The target is an Fe-S-cluster-containing hydrogenase subunit.

Target sequence: MRHRFILADSTKCVGCLSCELACAASYQGIAFEEAYTTKLPLISRNRVVKMETKTAPLQCMHCEDAPCATICPHGVIERMDGFIKLHEEACVGCGCCSLICPYGAIRMIQKEDRRVAVKCNLCFSHPQGPSCVRVCTTDAIRLVDYDTFETLMAAKG

Starting minibinder sequence: MRLKDYISGLSEEEAKKLLGIELFIQFYSNIEEFVEQKAPPEMKEEYIKLDEEYVKKMKENKDNPKKLYELYEEQRRAATEILMRYILQ

This is the structural model for those sequences.
Amino acid sequence: MRHRFILADSTKCVGCLSCELACAASYQGIAFEEAYTTKLPLISRNRVVKMETKTAPLQCMHCEDAPCATICPHGVIERMDGFIKLHEEACVGCGCCSLICPYGAIRMIQKEDRRVAVKCNLCFSHPQGPSCVRVCTTDAIRLVDYDTFETLMAAKG
Amino acid sequence: MRLKDYISGLSEEEAKKLLGIELFIQFYSNIEEFVEQKAPPEMKEEYIKLDEEYVKKMKENKDNPKKLYELYEEQRRAATEILMRYILQ
């Protein structure tokens, strides 16, 4: 299938950060409501960025050419049907994928004994879809594939 | 002119017409930090020439959103190729 990604619309984002919270909660195996009160560090795979007058949540674009998968020396980043998956448990912490990512969408985080790369995996195991999309009350983000995105770009003219 | 200067100069109306302008900004912010602080001089020169070339093409096509997206993708791939040649040595 064509790869899918989370498309942001900065004209609708209000900067509430709910998508970051839901993303972190989902990956860390806690309830979304618990994430409001937890003392654990919350690590989201998206980031709400503020650029002058624009705010948008940005994350992995699940590129079909996937330079992060190409550069990984241990094959930790796998090309899946419709998305790119990073296997955190196998990561040795070299940082090459984070450096090569054109969008800065791969974070290196410190675990107890090593650095580990983390990125959005599109919530591939969630039957209800991406957690970030489900909690966005302004519809500032949505799951699209690259065919739909290209059609949307053509329609803006 | 550099991509950051071009993007910073867009009016709100111009920016709203570019579905994916957030991608342009994120791409530029990530790459620019590396190019300015860590890239070898010859890589920096190659990247800046690419950046200026594509800003010129984007300005020439400012009323064609499909072409602007195609130009963005071309630049993204070319810039990634430059990074791979210098970093994966």

All structures and binding changes described here are computed predictions, not measurements.

## Round 1

Phe27His alters a binder helix 3 residue with no stable target contact, and Pro65Ala a helix 5 residue resting against target Lys156 and Gly157. Predicted effect on binding: a large impairment. The variant cannot be placed reliably on the target, so contacts offer no explanation. The starting design remains the running best.

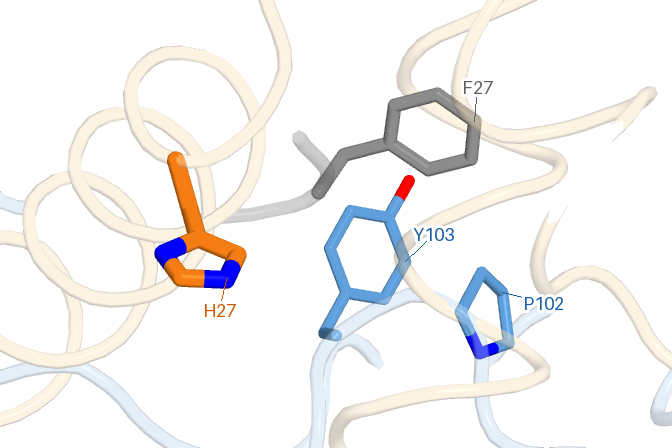
Phe27His is overlaid on the earlier pose near target Pro102 and Tyr103, with the old side chain gray, the new one orange and target residues blue. Only one of the repeated predictions is pictured each time, with dashes for its possible hydrogen bonds; some don't hold up in repeat predictions, and the text doesn't count them.

## Round 2

Ala15Phe enlarges a helix 2 residue that grazes target Lys54, while Ile87Arg replaces a helix 5 contact with target Leu99. The modelled variant seems to bind less strongly than the running best. Its placement is uncertain, but a charge beside leucine may be unfavorable.

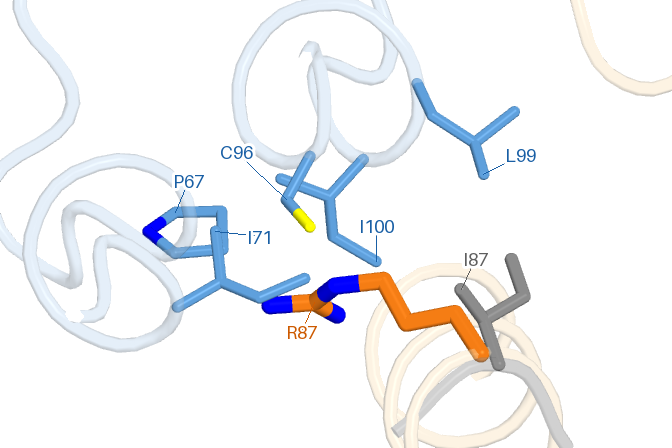
Ile87Arg is overlaid on the earlier pose near target Ile71, Leu99 and Ile100.

## Round 3

Ile25Phe and Gln26Phe put aromatic rings at two helix 3 positions lacking consistent target contact. The key prediction is that they weaken the interaction. No dependable pose emerges to show why.

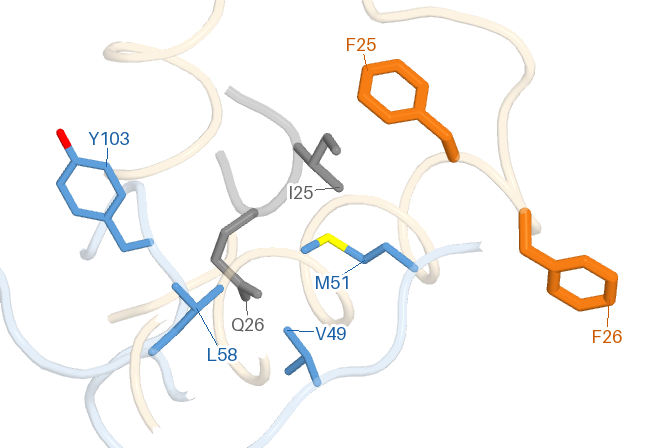
Ile25Phe and Gln26Phe are superimposed on the earlier pose near target Met51, Leu58 and Tyr103.

## Round 4

Tyr72Phe and Arg77Lys both lie in helix 5, where Tyr72 packs against and hydrogen-bonds to target Tyr103, and Arg77 brushes target Asp65. Introduced together, they give improved predicted affinity and are carried forward. Phe72 keeps the packing without the hydrogen bond, and Lys77 still brushes Asp65. The hydroxyl appears dispensable, although neither swap can be credited alone.

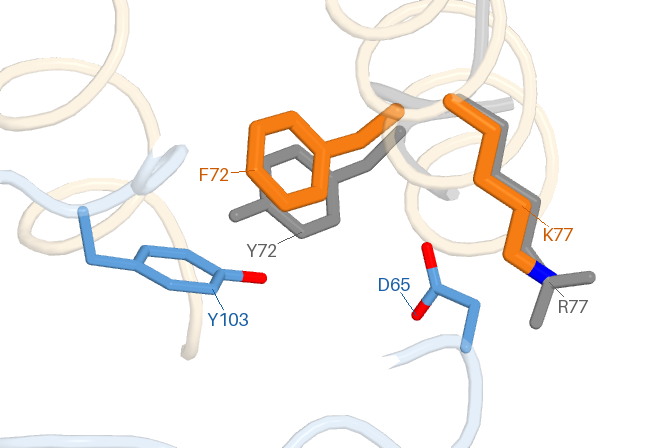
Tyr72Phe and Arg77Lys are shown with target Asp65 and Tyr103.

## Round 5

Ile25Glu charges a position without lasting target contact, and Phe27Trp enlarges a ring now skimming target Pro102 and Tyr103. When both enter the binder, predicted affinity falls sharply. The pose is unresolved; either the charge or the bulk could be responsible.

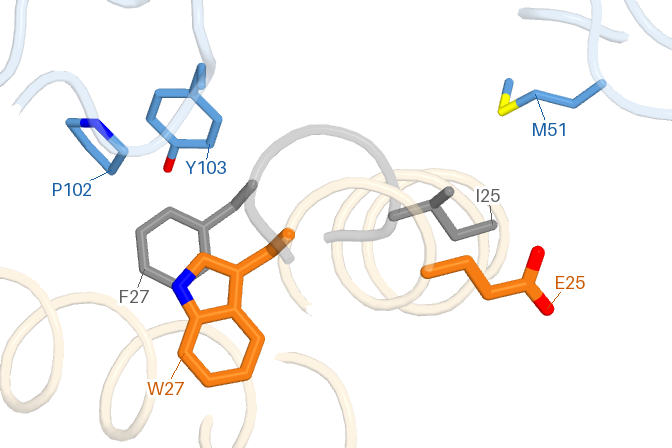
Ile25Glu and Phe27Trp are overlaid on the earlier pose near target Met51, Pro102 and Tyr103.

## Round 6

Phe27Tyr adds a hydroxyl to the ring skimming target Pro102 and Tyr103, while Lys77Arg restores arginine beside target Asp65. The pair is expected to lower affinity greatly. No reliable complex is obtained, and the two effects cannot be separated.

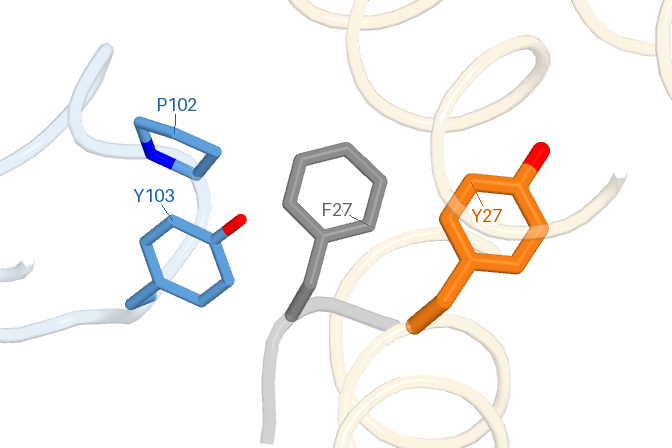
Phe27Tyr is superimposed on the earlier pose beside target Pro102 and Tyr103.

## Round 7

In helix 3, Glu22Lys reverses a charge grazing target Ser10, and Gln26Leu replaces a residue without stable target contact. Predicted effect on binding: an impairment. The binder shifts, setting Lys22 against target Met61 and Phe149, while Leu26 stays unengaged. Binder Ile21, Phe24 and Ile25 gain contacts with target Ala8, Met51 and Leu58, respectively, so new contacts need not mean a better design.

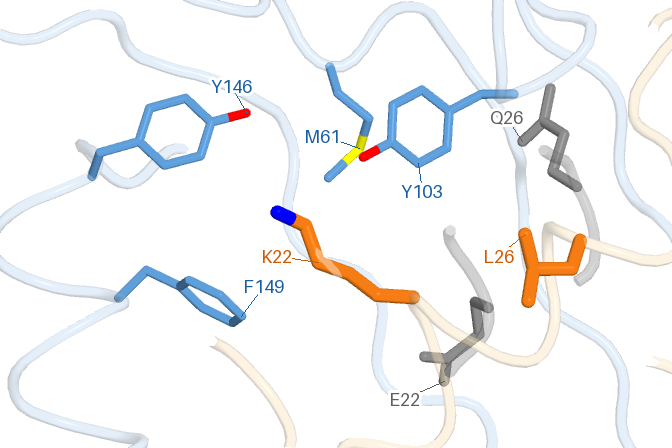
Glu22Lys and Gln26Leu appear near target Met61, Tyr103 and Phe149, with the old binder overlaid on the new pose.

## Round 8

Glu22Ser shortens the side chain near target Ser10, and Met84Trp replaces a helix 5 residue nestled against target Pro67, Thr70 and Ile100. The modelled variant seems to bind far less strongly than the running best. Its pose is uncertain, but a rigid indole may not fit where flexible methionine does.

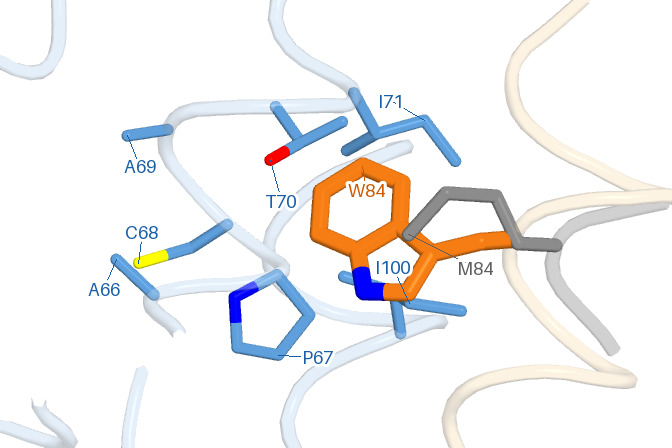
Met84Trp is overlaid on the earlier pose near target Pro67, Thr70 and Ile100.

## Round 9

Ile25Asp puts an acid at a position without consistent target contact, and Lys66Tyr replaces a helix 5 residue lying against target Ala154. The main prediction is a much weaker interaction. No trustworthy pose results, though aspartate's poor helix propensity may contribute.

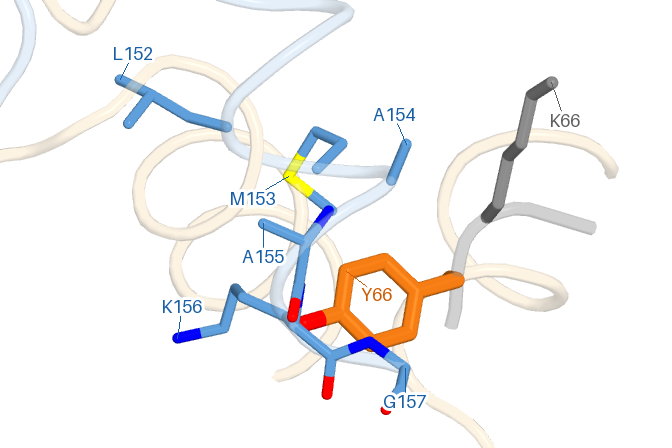
Lys66Tyr is superimposed on the earlier pose near target Met153, Ala154 and Lys156.

## Round 10

Arg76Asn replaces a helix 5 residue that forms a salt bridge with target Asp65 and lies against Pro102 and Tyr103. Ile87Leu reshapes a contact with target Ile71, Leu99 and Ile100. Introduced together, they leave predicted affinity severely compromised. Asn76 touches target Pro102 and hydrogen-bonds to Tyr103 but loses the salt bridge, and Leu87 retains only target Leu99. Both losses plausibly contribute.

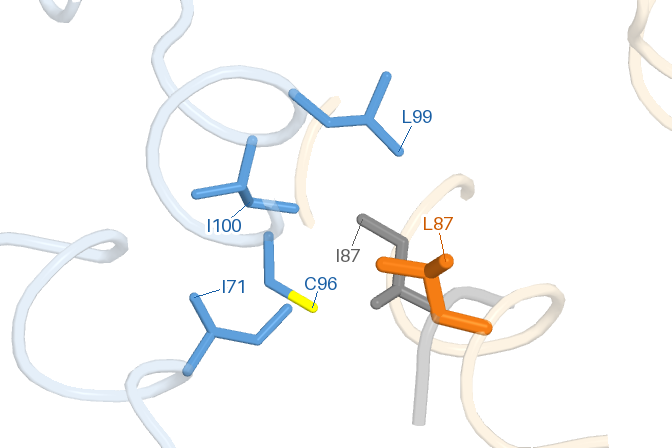
Ile87Leu is shown with target Ile71, Cys96, Leu99 and Ile100.

## Round 11

Glu22Gln neutralizes the residue grazing target Ser10, and Phe27Ile removes the ring near target Pro102 and Tyr103. With both in the binder, predicted affinity falls steeply. The pose shifts: Gln22 brushes target Phe5 and Met61, and Ile27 meets target Met51. Binder Asn30 hydrogen-bonds to target Ser98, and binder Ile31 reaches target Ile100. This arrangement presumably fits the surface less well.

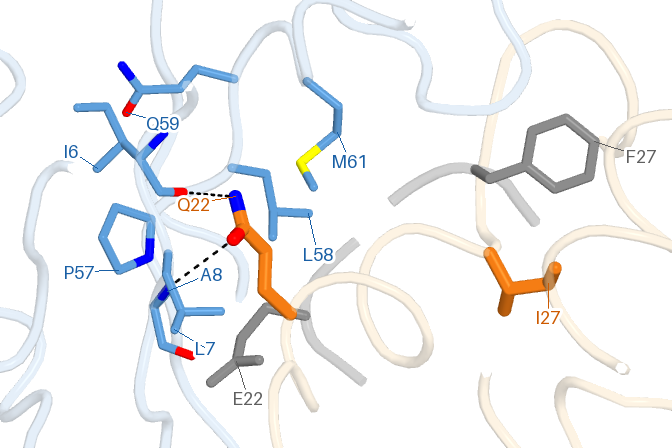
Glu22Gln and Phe27Ile appear near target Leu7, Leu58 and Met61, with the old binder overlaid on the new pose.

## Round 12

Glu22His alters the light contact with target Ser10, while Arg76Met removes the charge paired with target Asp65. These swaps are expected to lower affinity greatly. The pose is unresolved, but methionine, like asparagine, cannot form the salt bridge, which may explain the loss.

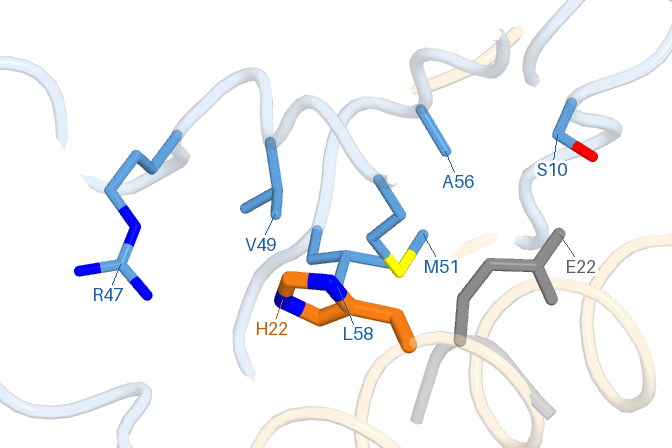
Glu22His is overlaid on the earlier pose near target Ser10, Met51 and Ala56.

## Round 13

Leu19Tyr enlarges a loop residue seated among target Leu7, Phe149, Met153 and Lys156, and Phe72Tyr restores the hydroxyl beside target Tyr103. The modelled variant seems to bind much less strongly than the running best. It has no reliable placement; Tyr19 may crowd a largely nonpolar site.

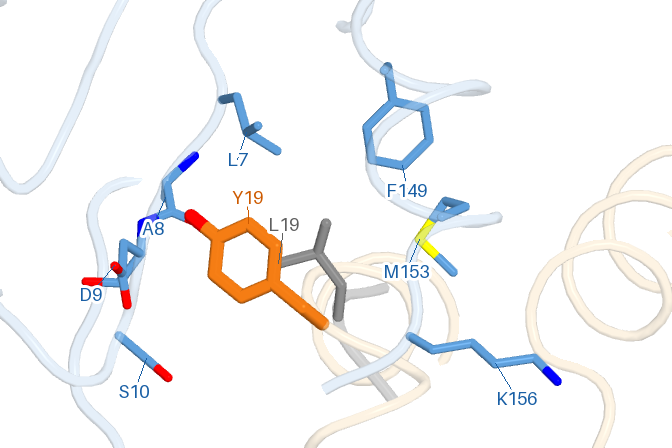
Leu19Tyr is shown with target Leu7, Phe149, Met153 and Lys156.

## Round 14

Glu22Tyr places a ring near target Ser10, and Met84Leu branches the side chain touching target Pro67, Thr70 and Ile100. The central prediction is that they greatly weaken the interaction. The pose is uncertain, but leucine, like tryptophan, may match this patch less well than methionine.

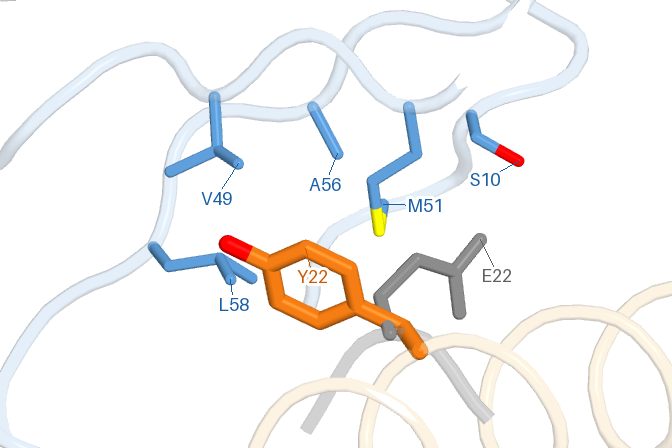
Glu22Tyr is superimposed on the earlier pose near target Ser10, Met51 and Leu58.

## Round 15

In helix 5, Tyr69Phe removes the hydroxyl from a ring against target Phe149 and Met153, and Leu88Phe enlarges a residue grazing target Ile71. Introduced together, they give heavily compromised predicted affinity. Without a dependable pose, the cause remains open.

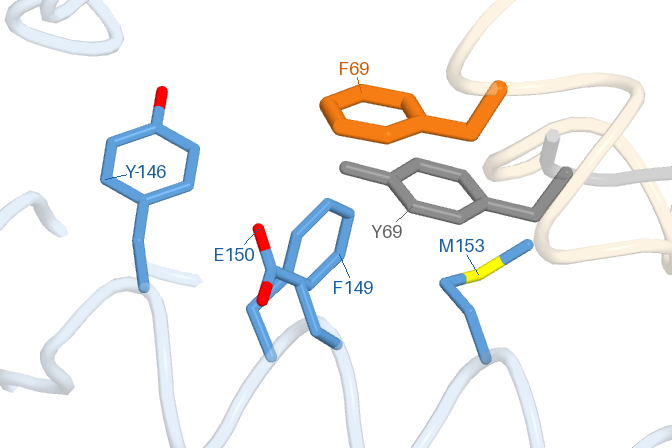
Tyr69Phe is shown with target Tyr146, Phe149, Glu150 and Met153.

## Round 16

In helix 3, Phe27Tyr modifies the ring skimming target Pro102 and Tyr103, and Phe34Ile shrinks a residue resting on target Leu99. When both enter the binder, predicted affinity rises sharply, and the variant becomes the running best.

Tyr27 now sits against target Pro102 and Tyr103, while Ile34 keeps the Leu99 contact. Binder Glu22 gains a hydrogen bond to the target Ser10 backbone and touches target Asp9 despite their like charges. Closer seating of helix 3 may explain the gain. Because Phe27Tyr fares poorly alongside Lys77Arg, its effect may depend on context, or the partner swaps may drive both outcomes.

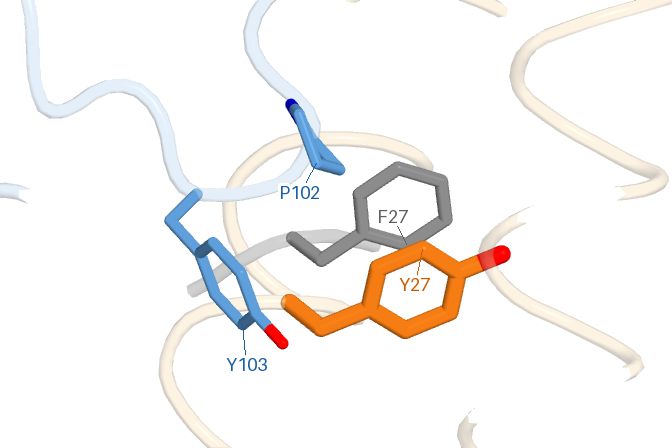
Phe27Tyr is shown with target Pro102 and Tyr103.

## Round 17

Leu23Tyr enlarges a helix 3 residue contacting target Met61, Tyr103 and Phe149, and Leu83Ile reshapes a helix 5 contact with target Ile100. The pair is expected to lower affinity greatly and is not kept. No reliable pose emerges, but extra bulk or altered branching could disturb close packing.

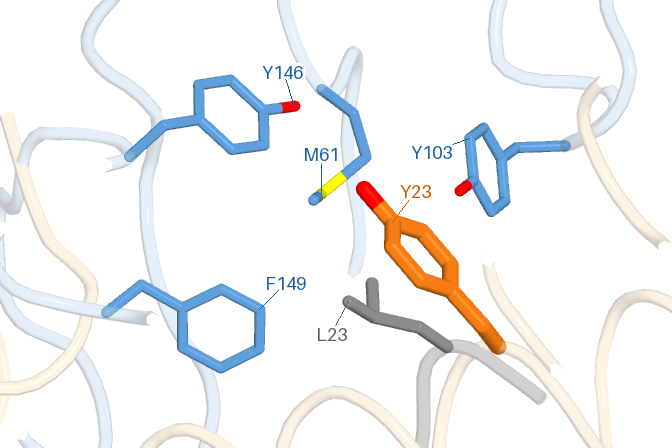
Leu23Tyr is overlaid on the earlier pose near target Met61, Tyr103 and Phe149.

## What the predictions favor

The best design overall comes from round 16 and carries Phe27Tyr, Phe34Ile, Tyr72Phe and Arg77Lys. It has a confidently modelled interface and is predicted to bind far better than the starting design.

Final sequence: MRLKDYISGLSEEEAKKLLGIELFIQYYSNIEEIVEQKAPPEMKEEYIKLDEEYVKKMKENKDNPKKLYELFEEQRKAATEILMRYILQ

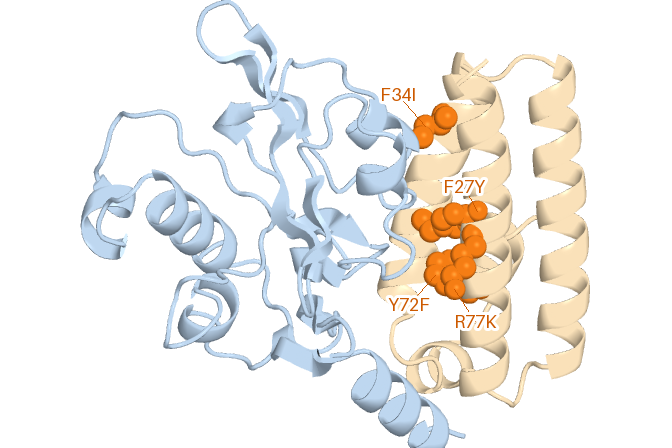
The final complex shows the target in pale blue and the binder in pale orange, with side chains that differ from the start as orange spheres.

The predictions favor a mostly nonpolar interface with a few polar anchors. Binder Tyr27 and Phe72 supply aromatic rings against target Tyr103, while binder Arg76 supplies a positive charge for target Asp65. Binder Gln26 and Asn30 offer amides to the backbone of the target's Cys101 to Tyr103 loop, and binder Glu22 hydrogen-bonds to target Ser10.

On one side, binder Ile34, Thr80, Leu83, Met84 and Ile87 cover the target's Pro67, Ile71, Leu99 and Ile100 patch with moderately sized side chains. On the other, binder Leu19, Leu23 and Tyr69 provide hydrophobic packing around target Phe149.

The predictions disfavor large rings at binder positions 19, 23 and 84, acids at 25, arginine or leucine at 87, and histidine, tryptophan or isoleucine at 27. Every variant replacing Glu22 or Arg76 also ranks lower. Since all swaps come in pairs, these preferences for single positions remain inferences.